Researcher: The target is a polyketide cyclase/dehydrase from Pseudomonadota, possibly a single domain of it.

Target sequence: MISAQSSIVIARPVEDVFRFISVDFFSNYPKWSPEVVELEQLSDGPVRVGTLGRQVRKDQGRRTESKFRITRFEPNQCFSCEGTGQVPFRVIYNFASLDQATQVKFTFELLKIDFFMRPFEKLIEAAIRGGTNSTVRNLKGLLEEKTM

Starting nanobody, numbered sequentially rather than by an antibody scheme: QVQLVESGGGVVQPGRSLRLSCAASGSTSSISLMGWYRQAPGKQRELVASILTGSGITNYADSVKGRFTISRDNSKNTMYLQMNSLKPEDTAVYYCYATNLIISGLYVKLDDPYWGQGTQVTVSS

Modelled complex:
Amino acid sequence: MISAQSSIVIARPVEDVFRFISVDFFSNYPKWSPEVVELEQLSDGPVRVGTLGRQVRKDQGRRTESKFRITRFEPNQCFSCEGTGQVPFRVIYNFASLDQATQVKFTFELLKIDFFMRPFEKLIEAAIRGGTNSTVRNLKGLLEEKTM
Amino acid sequence: QVQLVESGGGVVQPGRSLRLSCAASGSTSSISLMGWYRQAPGKQRELVASILTGSGITNYADSVKGRFTISRDNSKNTMYLQMNSLKPEDTAVYYCYATNLIISGLYVKLDDPYWGQGTQVTVSS
Repeated sequence: MISAQSSIVIARPVEDVFRFISVDFFSNYPKWSPEVVELEQLSDGPVRVGTLGRQVRKDQGRRTESKFRITRFEPNQCFSCEGTGQVPFRVIYNFASLDQATQVKFTFELLKIDFFMRPFEKLIEAAIRGGTNSTVRNLKGLLEEKTM
Repeated sequence: QVQLVESGGGVVQPGRSLRLSCAASGSTSSISLMGWYRQAPGKQRELVASILTGSGITNYADSVKGRFTISRDNSKNTMYLQMNSLKPEDTAVYYCYATNLIISGLYVKLDDPYWGQGTQVTVSS
């Protein structure tokens, strides 16, 4: 398992930050992850544990499709999903209220590494850590730019 | 559709240096990870060093750390391996390696690699 995380403080109430990321996930996700070119909720109803989704990402000219499931939905505390593909993954958003602001910790985990990927583990971790940092910076910019 | 051509191998005495080159040609725009593997007689092919072409982040096998340096000339699609303080244990066929490693938020994939033909490095008295 490879795991990396980044944290940031967003000058917005935790309820607003949590809603933007979780409740409104299928509306907002491509805004902080512009590589997502298609996003679809596959299950009916509001976002909750068990909600299924499909995304298509475009990276360096390559389109890839993956499916994912919401695995944790804890209001103002945690939002998490797990996805499939060549490498199973988990994404975790943790929220902590800090007087009129929110600390968001974004964790990305590769749950299993194929044998041929193991020599690249350090490179993959470094690139993922850069990605986690970009994610929290994008979220801060988006959430602080609007008057919510 | 990607071709890799290694050069720079040879026979050297222990403690000396060699510089390997790997020239990439063809449809190289999708290549984001390059590196070197080596295979000694009777052993499995092992990673020596690798580099992400975009960020320049590098990785080294512990056995070569501090002695070998991987680098890339972006303008020529050429990768280099500077091998200093060579030891007899470094004797192997060295293979250039290229692939697309996709890390995009929630997604990681490593495509099937392209390999060079190999270049022999022999370190002996």

Every structure here, and every gain or loss in binding, is a computed estimate, not a measurement.

Will G105K, in CDR3, let the nanobody engage the target more strongly?

Modeller: Yes, more strongly, by prediction. Gly105 only grazes the target's Arg57 and Phe108. Lys105 lies against target Gly131, hydrogen-bonds to Ser134 and makes a backbone hydrogen bond to Arg57. Its long, flexible side chain probably helps anchor the loop, though the whole pose also shifts. This design becomes the reference, the best so far, on which the next step builds.

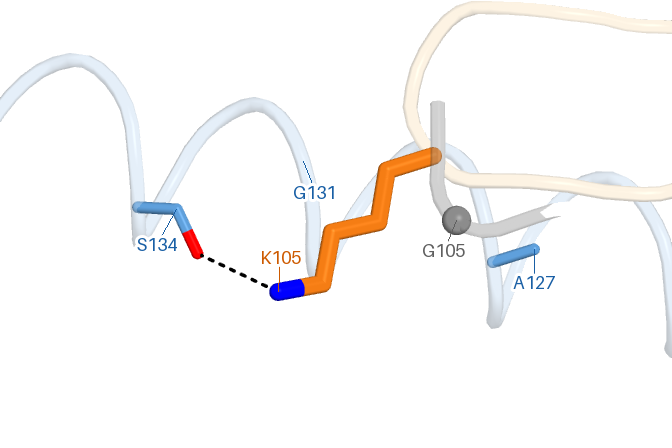
G105K near target Ala127, Gly131 and Ser134, with the old binder laid onto the new pose, the old residue gray, the new orange and the target's residues blue. These views use one predicted model apiece and draw its polar contacts as dashes; some don't hold up in repeat predictions, and the text doesn't count them.

Researcher: Does Y97K/P113D favour binding or disfavour it?

Modeller: It heavily disfavours predicted binding. Both original CDR3 residues rest on the target's Phe116, and the variant cannot be placed reliably. Charges are probably poor partners for that aromatic ring, but neither mutation can be blamed alone. The reference stands.

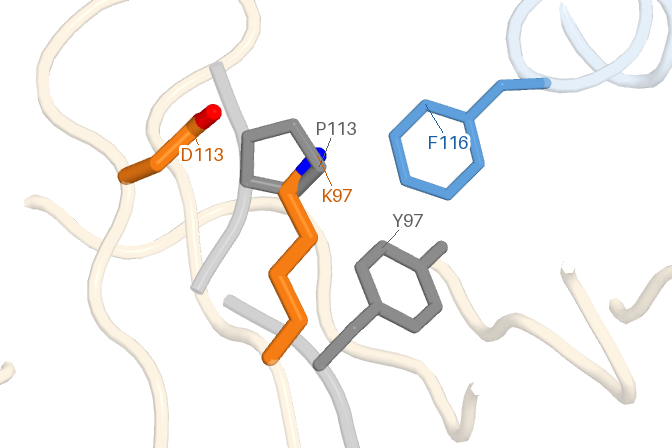
Y97K/P113D beside target Phe116.

Researcher: I102P/S104G, also in CDR3: keep or toss, binding-wise?

Modeller: Toss; modelled binding worsens sharply. Ile102 leans on the target's Arg62, and Ser104 hydrogen-bonds to its Asp59. No dependable complex emerges for the variant. Proline restricts the backbone, while glycine frees it and removes the hydroxyl, so either could upset the loop.

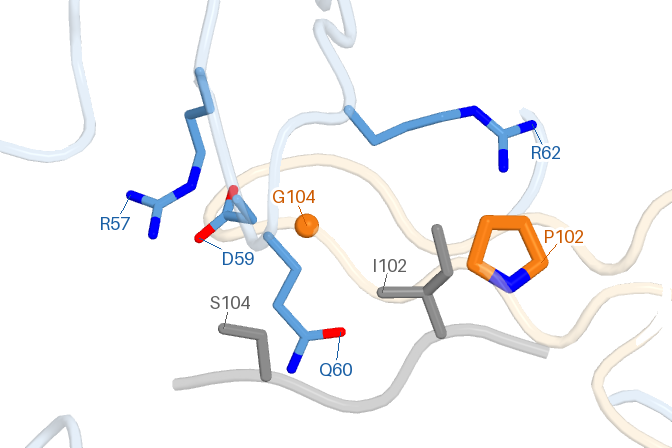
I102P/S104G laid onto the earlier pose, near target Arg57, Asp59, Gln60 and Arg62.

Researcher: With S50R/P113Y, is binding tightened or loosened?

Modeller: Greatly loosened, going by the prediction, so both are dropped. Ser50 in CDR2 just brushes the target's Pro119 and Phe120, while Pro113 meets its Phe116. The variant's position is too uncertain to read contacts from. Larger side chains may crowd this hydrophobic patch, though their effects can't be separated.

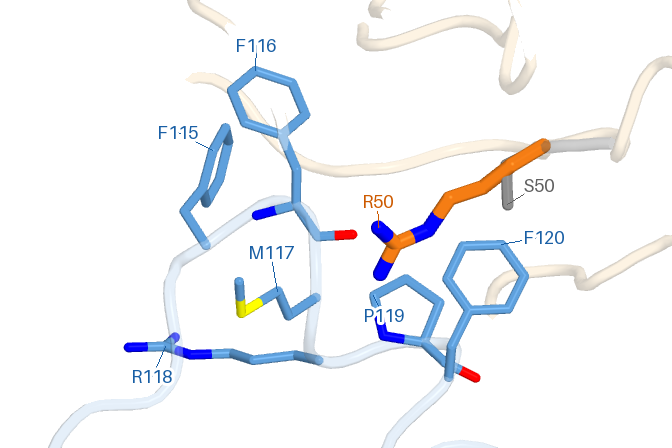
S50R laid onto the earlier pose, beside the target stretch from Phe115 to Phe120.

Researcher: Will K105W make the nanobody hold on more strongly?

Modeller: No, less strongly, as computed. Trp105 settles against the target's Arg57, Phe106 and Phe108 but gives up lysine's hydrogen bonds. The pose shifts, and framework Tyr37 leaves target Phe115 and Phe116. Polar reach seems to serve better here than aromatic bulk, and Lys105 stays.

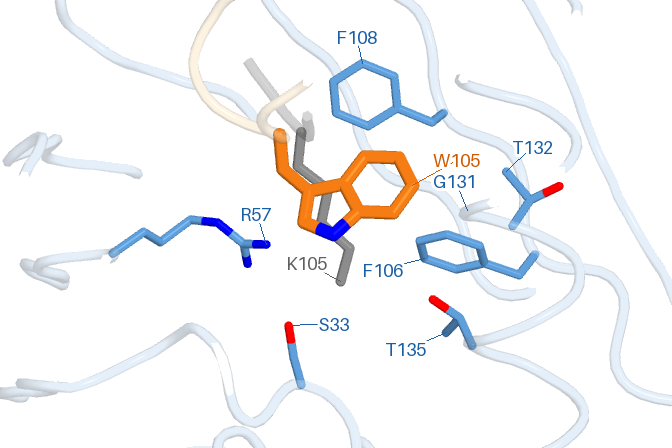
K105W with the old binder laid onto the new pose, near target Arg57, Phe106, Phe108 and Gly131.

Researcher: Does the CDR3 pair Y107N/K109E favour binding or disfavour it?

Modeller: It favours it in the model, and both enter the reference. Asn107 retains tyrosine's hydrogen bond to the target's Thr64, adds one to Asp59 and touches Arg57. Lys109 sits near the like-charged target Arg62; Glu109 removes that clash and rests on Thr64. Both plausibly suit this polar surface, but this step can't divide the credit.

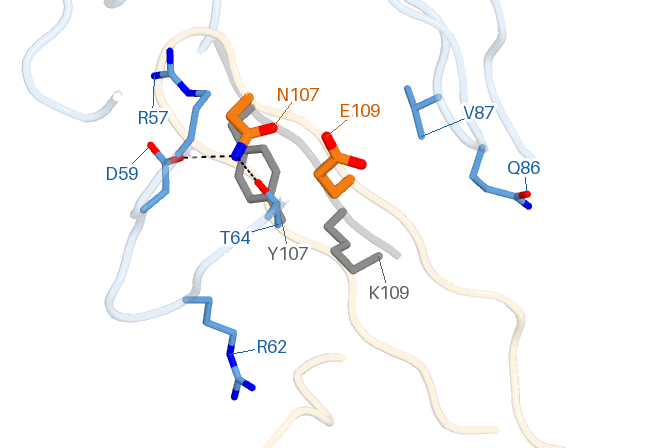
Y107N/K109E among target Arg57, Asp59, Arg62 and Thr64.

Researcher: Keep or toss I103R, as far as binding goes?

Modeller: Toss; binding is predicted to be much worse. Ile103 in CDR3 nestles against the target's helical Leu123 and Ile124, with a backbone hydrogen bond to Gln60. With arginine, no trustworthy binding mode appears. Forcing a charge against those greasy side chains is a likely cause.

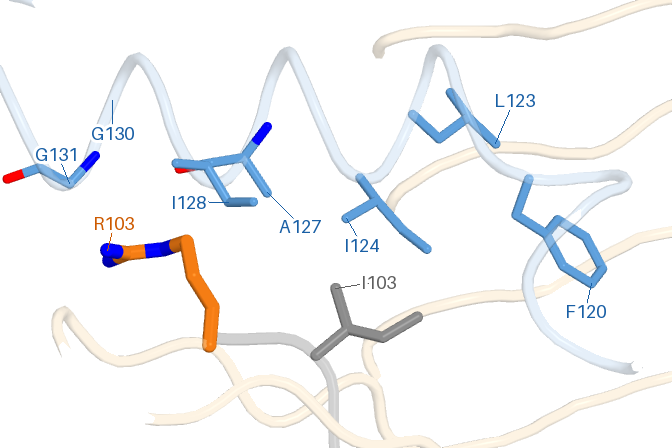
I103R near target Phe120, Leu123, Ile124 and Ala127.

Researcher: Does I102Q tighten or loosen binding?

Modeller: It tightens it, by the look of the model, and joins the reference. Both isoleucine and glutamine lie against the target's Arg62, and an amide may be the better neighbour for that charged group. The contacts don't really explain the gain, however, and the binder's Ser104 even loses its hydrogen bond to target Asp59.

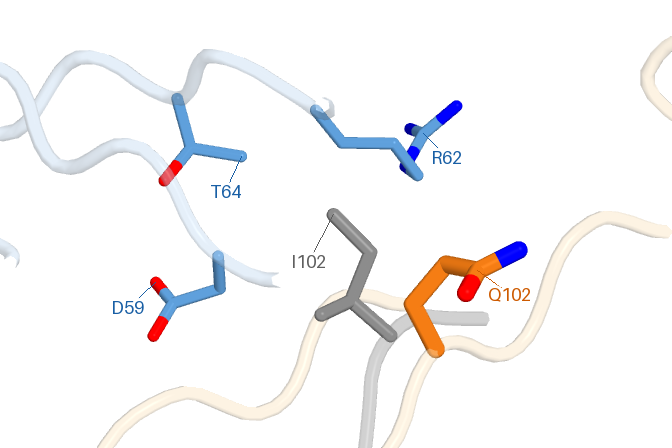
I102Q near target Asp59, Arg62 and Thr64.

Researcher: Will P113S give stronger engagement?

Modeller: No, far weaker engagement is predicted, so proline stays. Serine still touches the target's Phe116, but framework Arg45 loses target Phe115, and Leu47 loses both Phe115 and Phe116. Proline's rigid ring may hold the end of CDR3 in a shape that lets the framework reach them.

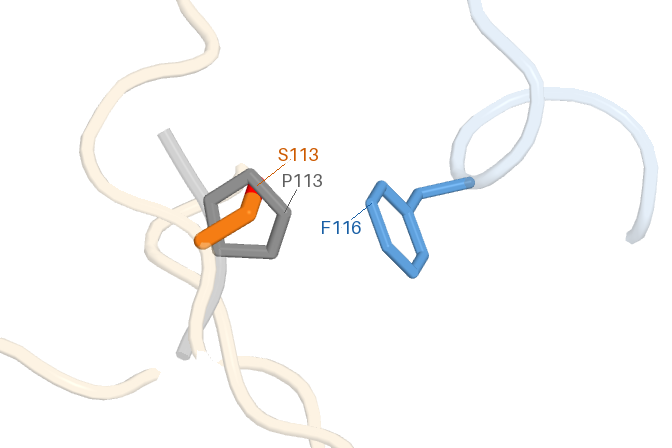
P113S beside target Phe116.

Researcher: Is T58I, in CDR2, favourable or unfavourable for binding?

Modeller: Favourable, as computed, and it is carried into the reference. Thr58 only skims the target's Phe120, and Ile58 has no lasting contact with the target. Any benefit is presumably indirect, since the contacts don't account for it.

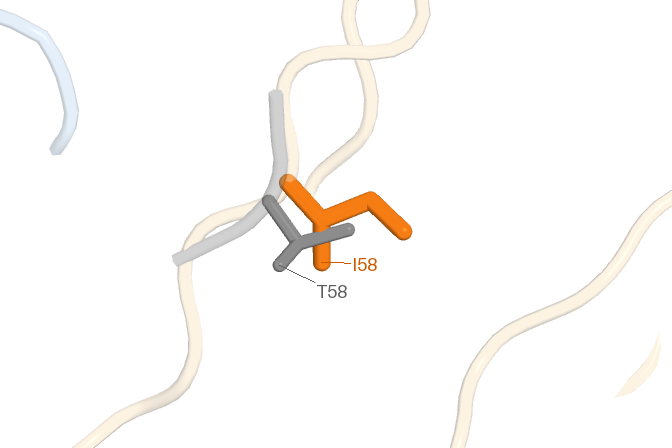
T58I, with no target residue close enough to be drawn.

Researcher: And S50T: keep or toss?

Modeller: Toss; predicted binding worsens. Ser50 now sits against the target's Phe120, whereas threonine only brushes it and Pro119. Framework Arg45 and Leu47 also lose their hold on the target's Phe115 and Phe116 patch. Even an extra methyl group may be too much here.

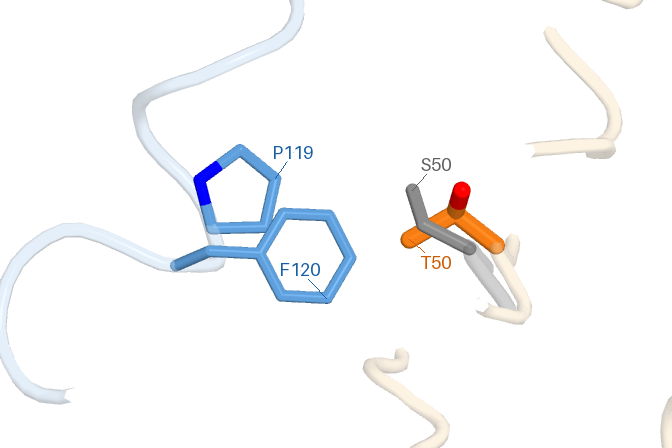
S50T beside target Pro119 and Phe120.

Researcher: With L106F, in CDR3, is binding tightened or loosened?

Modeller: Much loosened in the prediction, so it is discarded. Leu106 fits against the target's Phe106, Phe108 and Gly131. Phenylalanine keeps these and adds Arg57 and Thr132, but the binder's Lys105 loses its backbone bond to target Arg57, despite gaining a salt bridge to Glu35. The larger ring seems to displace its neighbours.

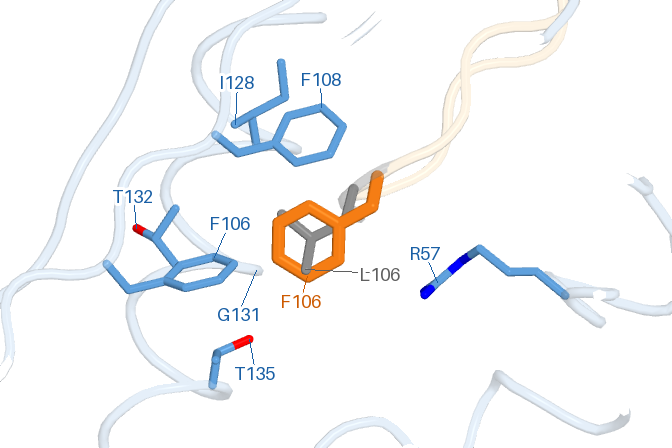
L106F among target Arg57, Phe106, Phe108, Gly131 and Thr132.

Researcher: Will Y97V let the nanobody grip more strongly?

Modeller: No, much less strongly, the model says, and Tyr97 remains. Valine still reaches the target's Phe116, yet framework Arg45 and Leu47 come away from the Phe115 and Phe116 patch. Tyrosine's broad ring may support that arrangement in a way a short branched side chain cannot.

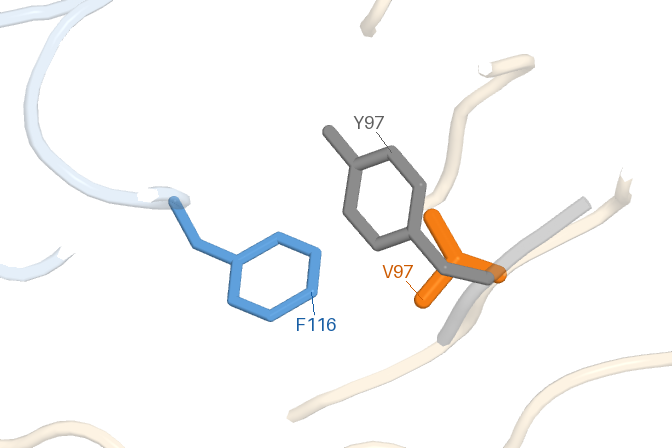
Y97V beside target Phe116.

Researcher: Does going back to tyrosine with N107Y favour binding or disfavour it?

Modeller: It disfavours modelled binding. Tyrosine keeps the contact with the target's Arg57 and the hydrogen bond to Thr64, but lacks the bond to Asp59. The binder's Asp111 also loses its backbone bond to target Gln86. This isolates a benefit of Asn107 in the current reference, probably from bridging Asp59 and Thr64, so it stays.

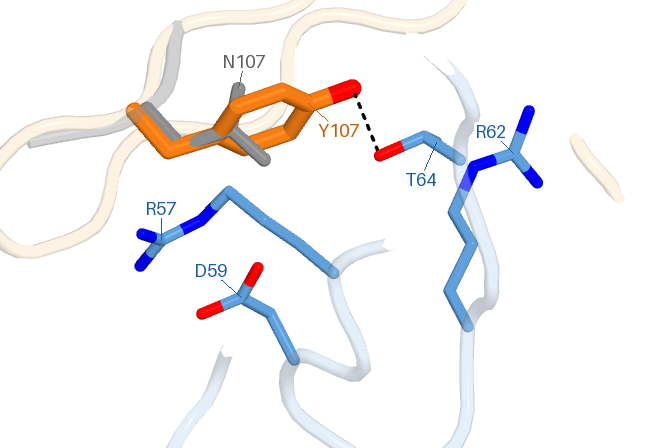
N107Y near target Arg57, Asp59, Arg62 and Thr64.

Researcher: P113R: keep or toss, binding-wise?

Modeller: Toss; computed binding declines. Arginine trades proline's contact with the target's Phe116 for a hydrogen bond to Gln86 and a salt bridge to Asp114. Meanwhile, the binder's Glu109 loses its salt bridge to target Arg62, and Asp111 its backbone bond to Gln86. As with serine, losing proline's rigidity may unsettle the loop.

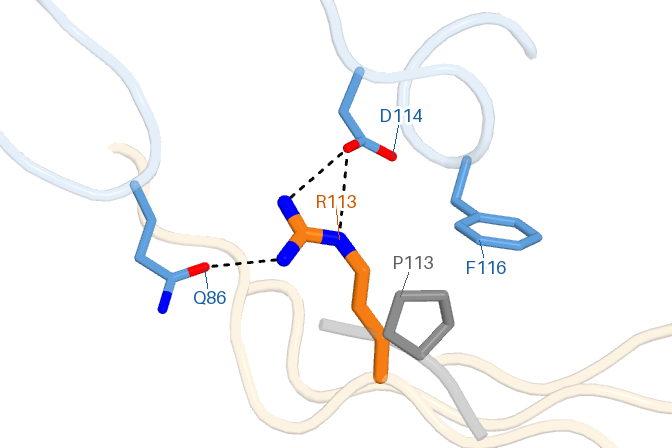
P113R near target Gln86, Asp114 and Phe116.

Researcher: Is binding tighter or looser with L106V?

Modeller: Looser, by prediction, so leucine is retained. Valine meets the same target residues, Phe106, Phe108 and Gly131, but the binder's Lys105, Asn107 and Glu109 lose polar links to target Arg57, Thr64 and Arg62, respectively. Together with the phenylalanine result, this suggests that leucine's size and shape keep the surrounding loop aligned.

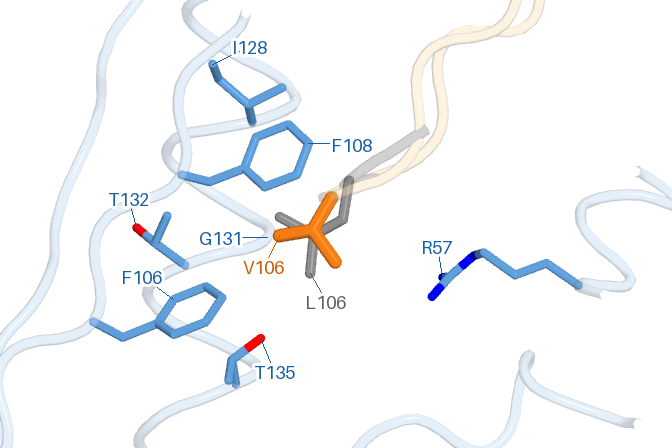
L106V among target Arg57, Phe106, Phe108 and Gly131.

Researcher: Will L33V, in CDR1, let the nanobody engage more strongly?

Modeller: No, it is expected to bind far less strongly, and the reference is unchanged. Valine still contacts the target's Phe120, as leucine does, but the binder's Ser50 loses that ring and Leu47 loses target Phe115 and Phe116. The shorter side chain may change how this whole stretch of the target is seated.

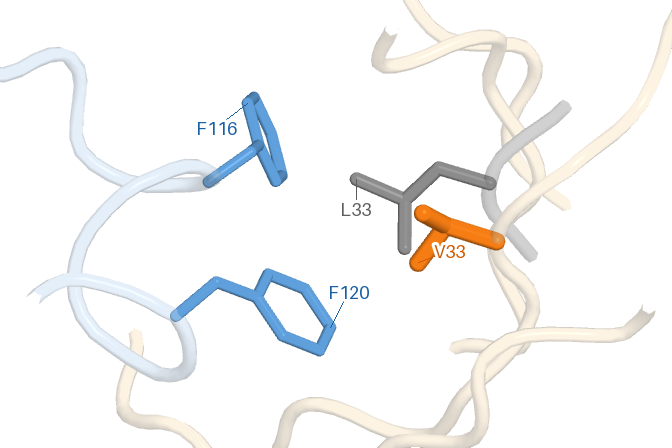
L33V near target Phe116 and Phe120.

Researcher: Which design comes out best overall?

Modeller: The one carrying T58I/I102Q/G105K/Y107N/K109E. It is predicted to bind far better than the starting nanobody, and its interface is modelled with confidence.

Final sequence: QVQLVESGGGVVQPGRSLRLSCAASGSTSSISLMGWYRQAPGKQRELVASILTGSGIINYADSVKGRFTISRDNSKNTMYLQMNSLKPEDTAVYYCYATNLQISKLNVELDDPYWGQGTQVTVSS

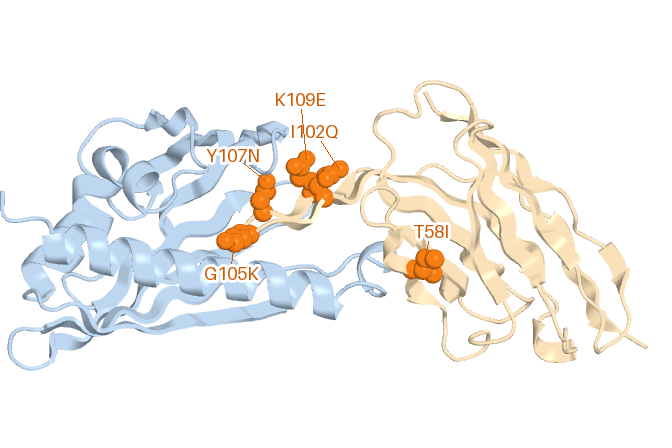
The whole final complex, with the target pale blue, the binder pale orange and the side chains that differ from the start as orange spheres.

Researcher: What does this target want from a binder?

Modeller: The predictions favour closely fitted, largely hydrophobic cover for the target's Phe115, Phe116 and Phe120. The binder's Tyr37, Arg45 and Leu47 meet Phe115, while Leu47, aromatic Tyr97 and rigid Pro113 meet Phe116. Leu33, a small Ser50, Leu52 and Ile57 surround Phe120. CDR3 does best with hydrophobic Ile103 against target Leu123 and Ile124, and a medium-sized Leu106 against target Phe106 and Phe108.

Elsewhere, they favour polar side chains. The binder's Asn107 bridges target Asp59 and Thr64, Gln102 and acidic Glu109 partner target Arg62, and flexible Lys105 lies along target Gly130 and Gly131. Binder Ile58 also helps, for unclear reasons.

They argue against arginine at binder position 103, added bulk at 50, aromatic rings at 105 to 107, shrinking 33, 97 or 106 to valine, and replacing Pro113. A new local contact is a poor bargain in these models when it costs the surrounding hydrogen bonds or the framework's hold on the target's phenylalanines.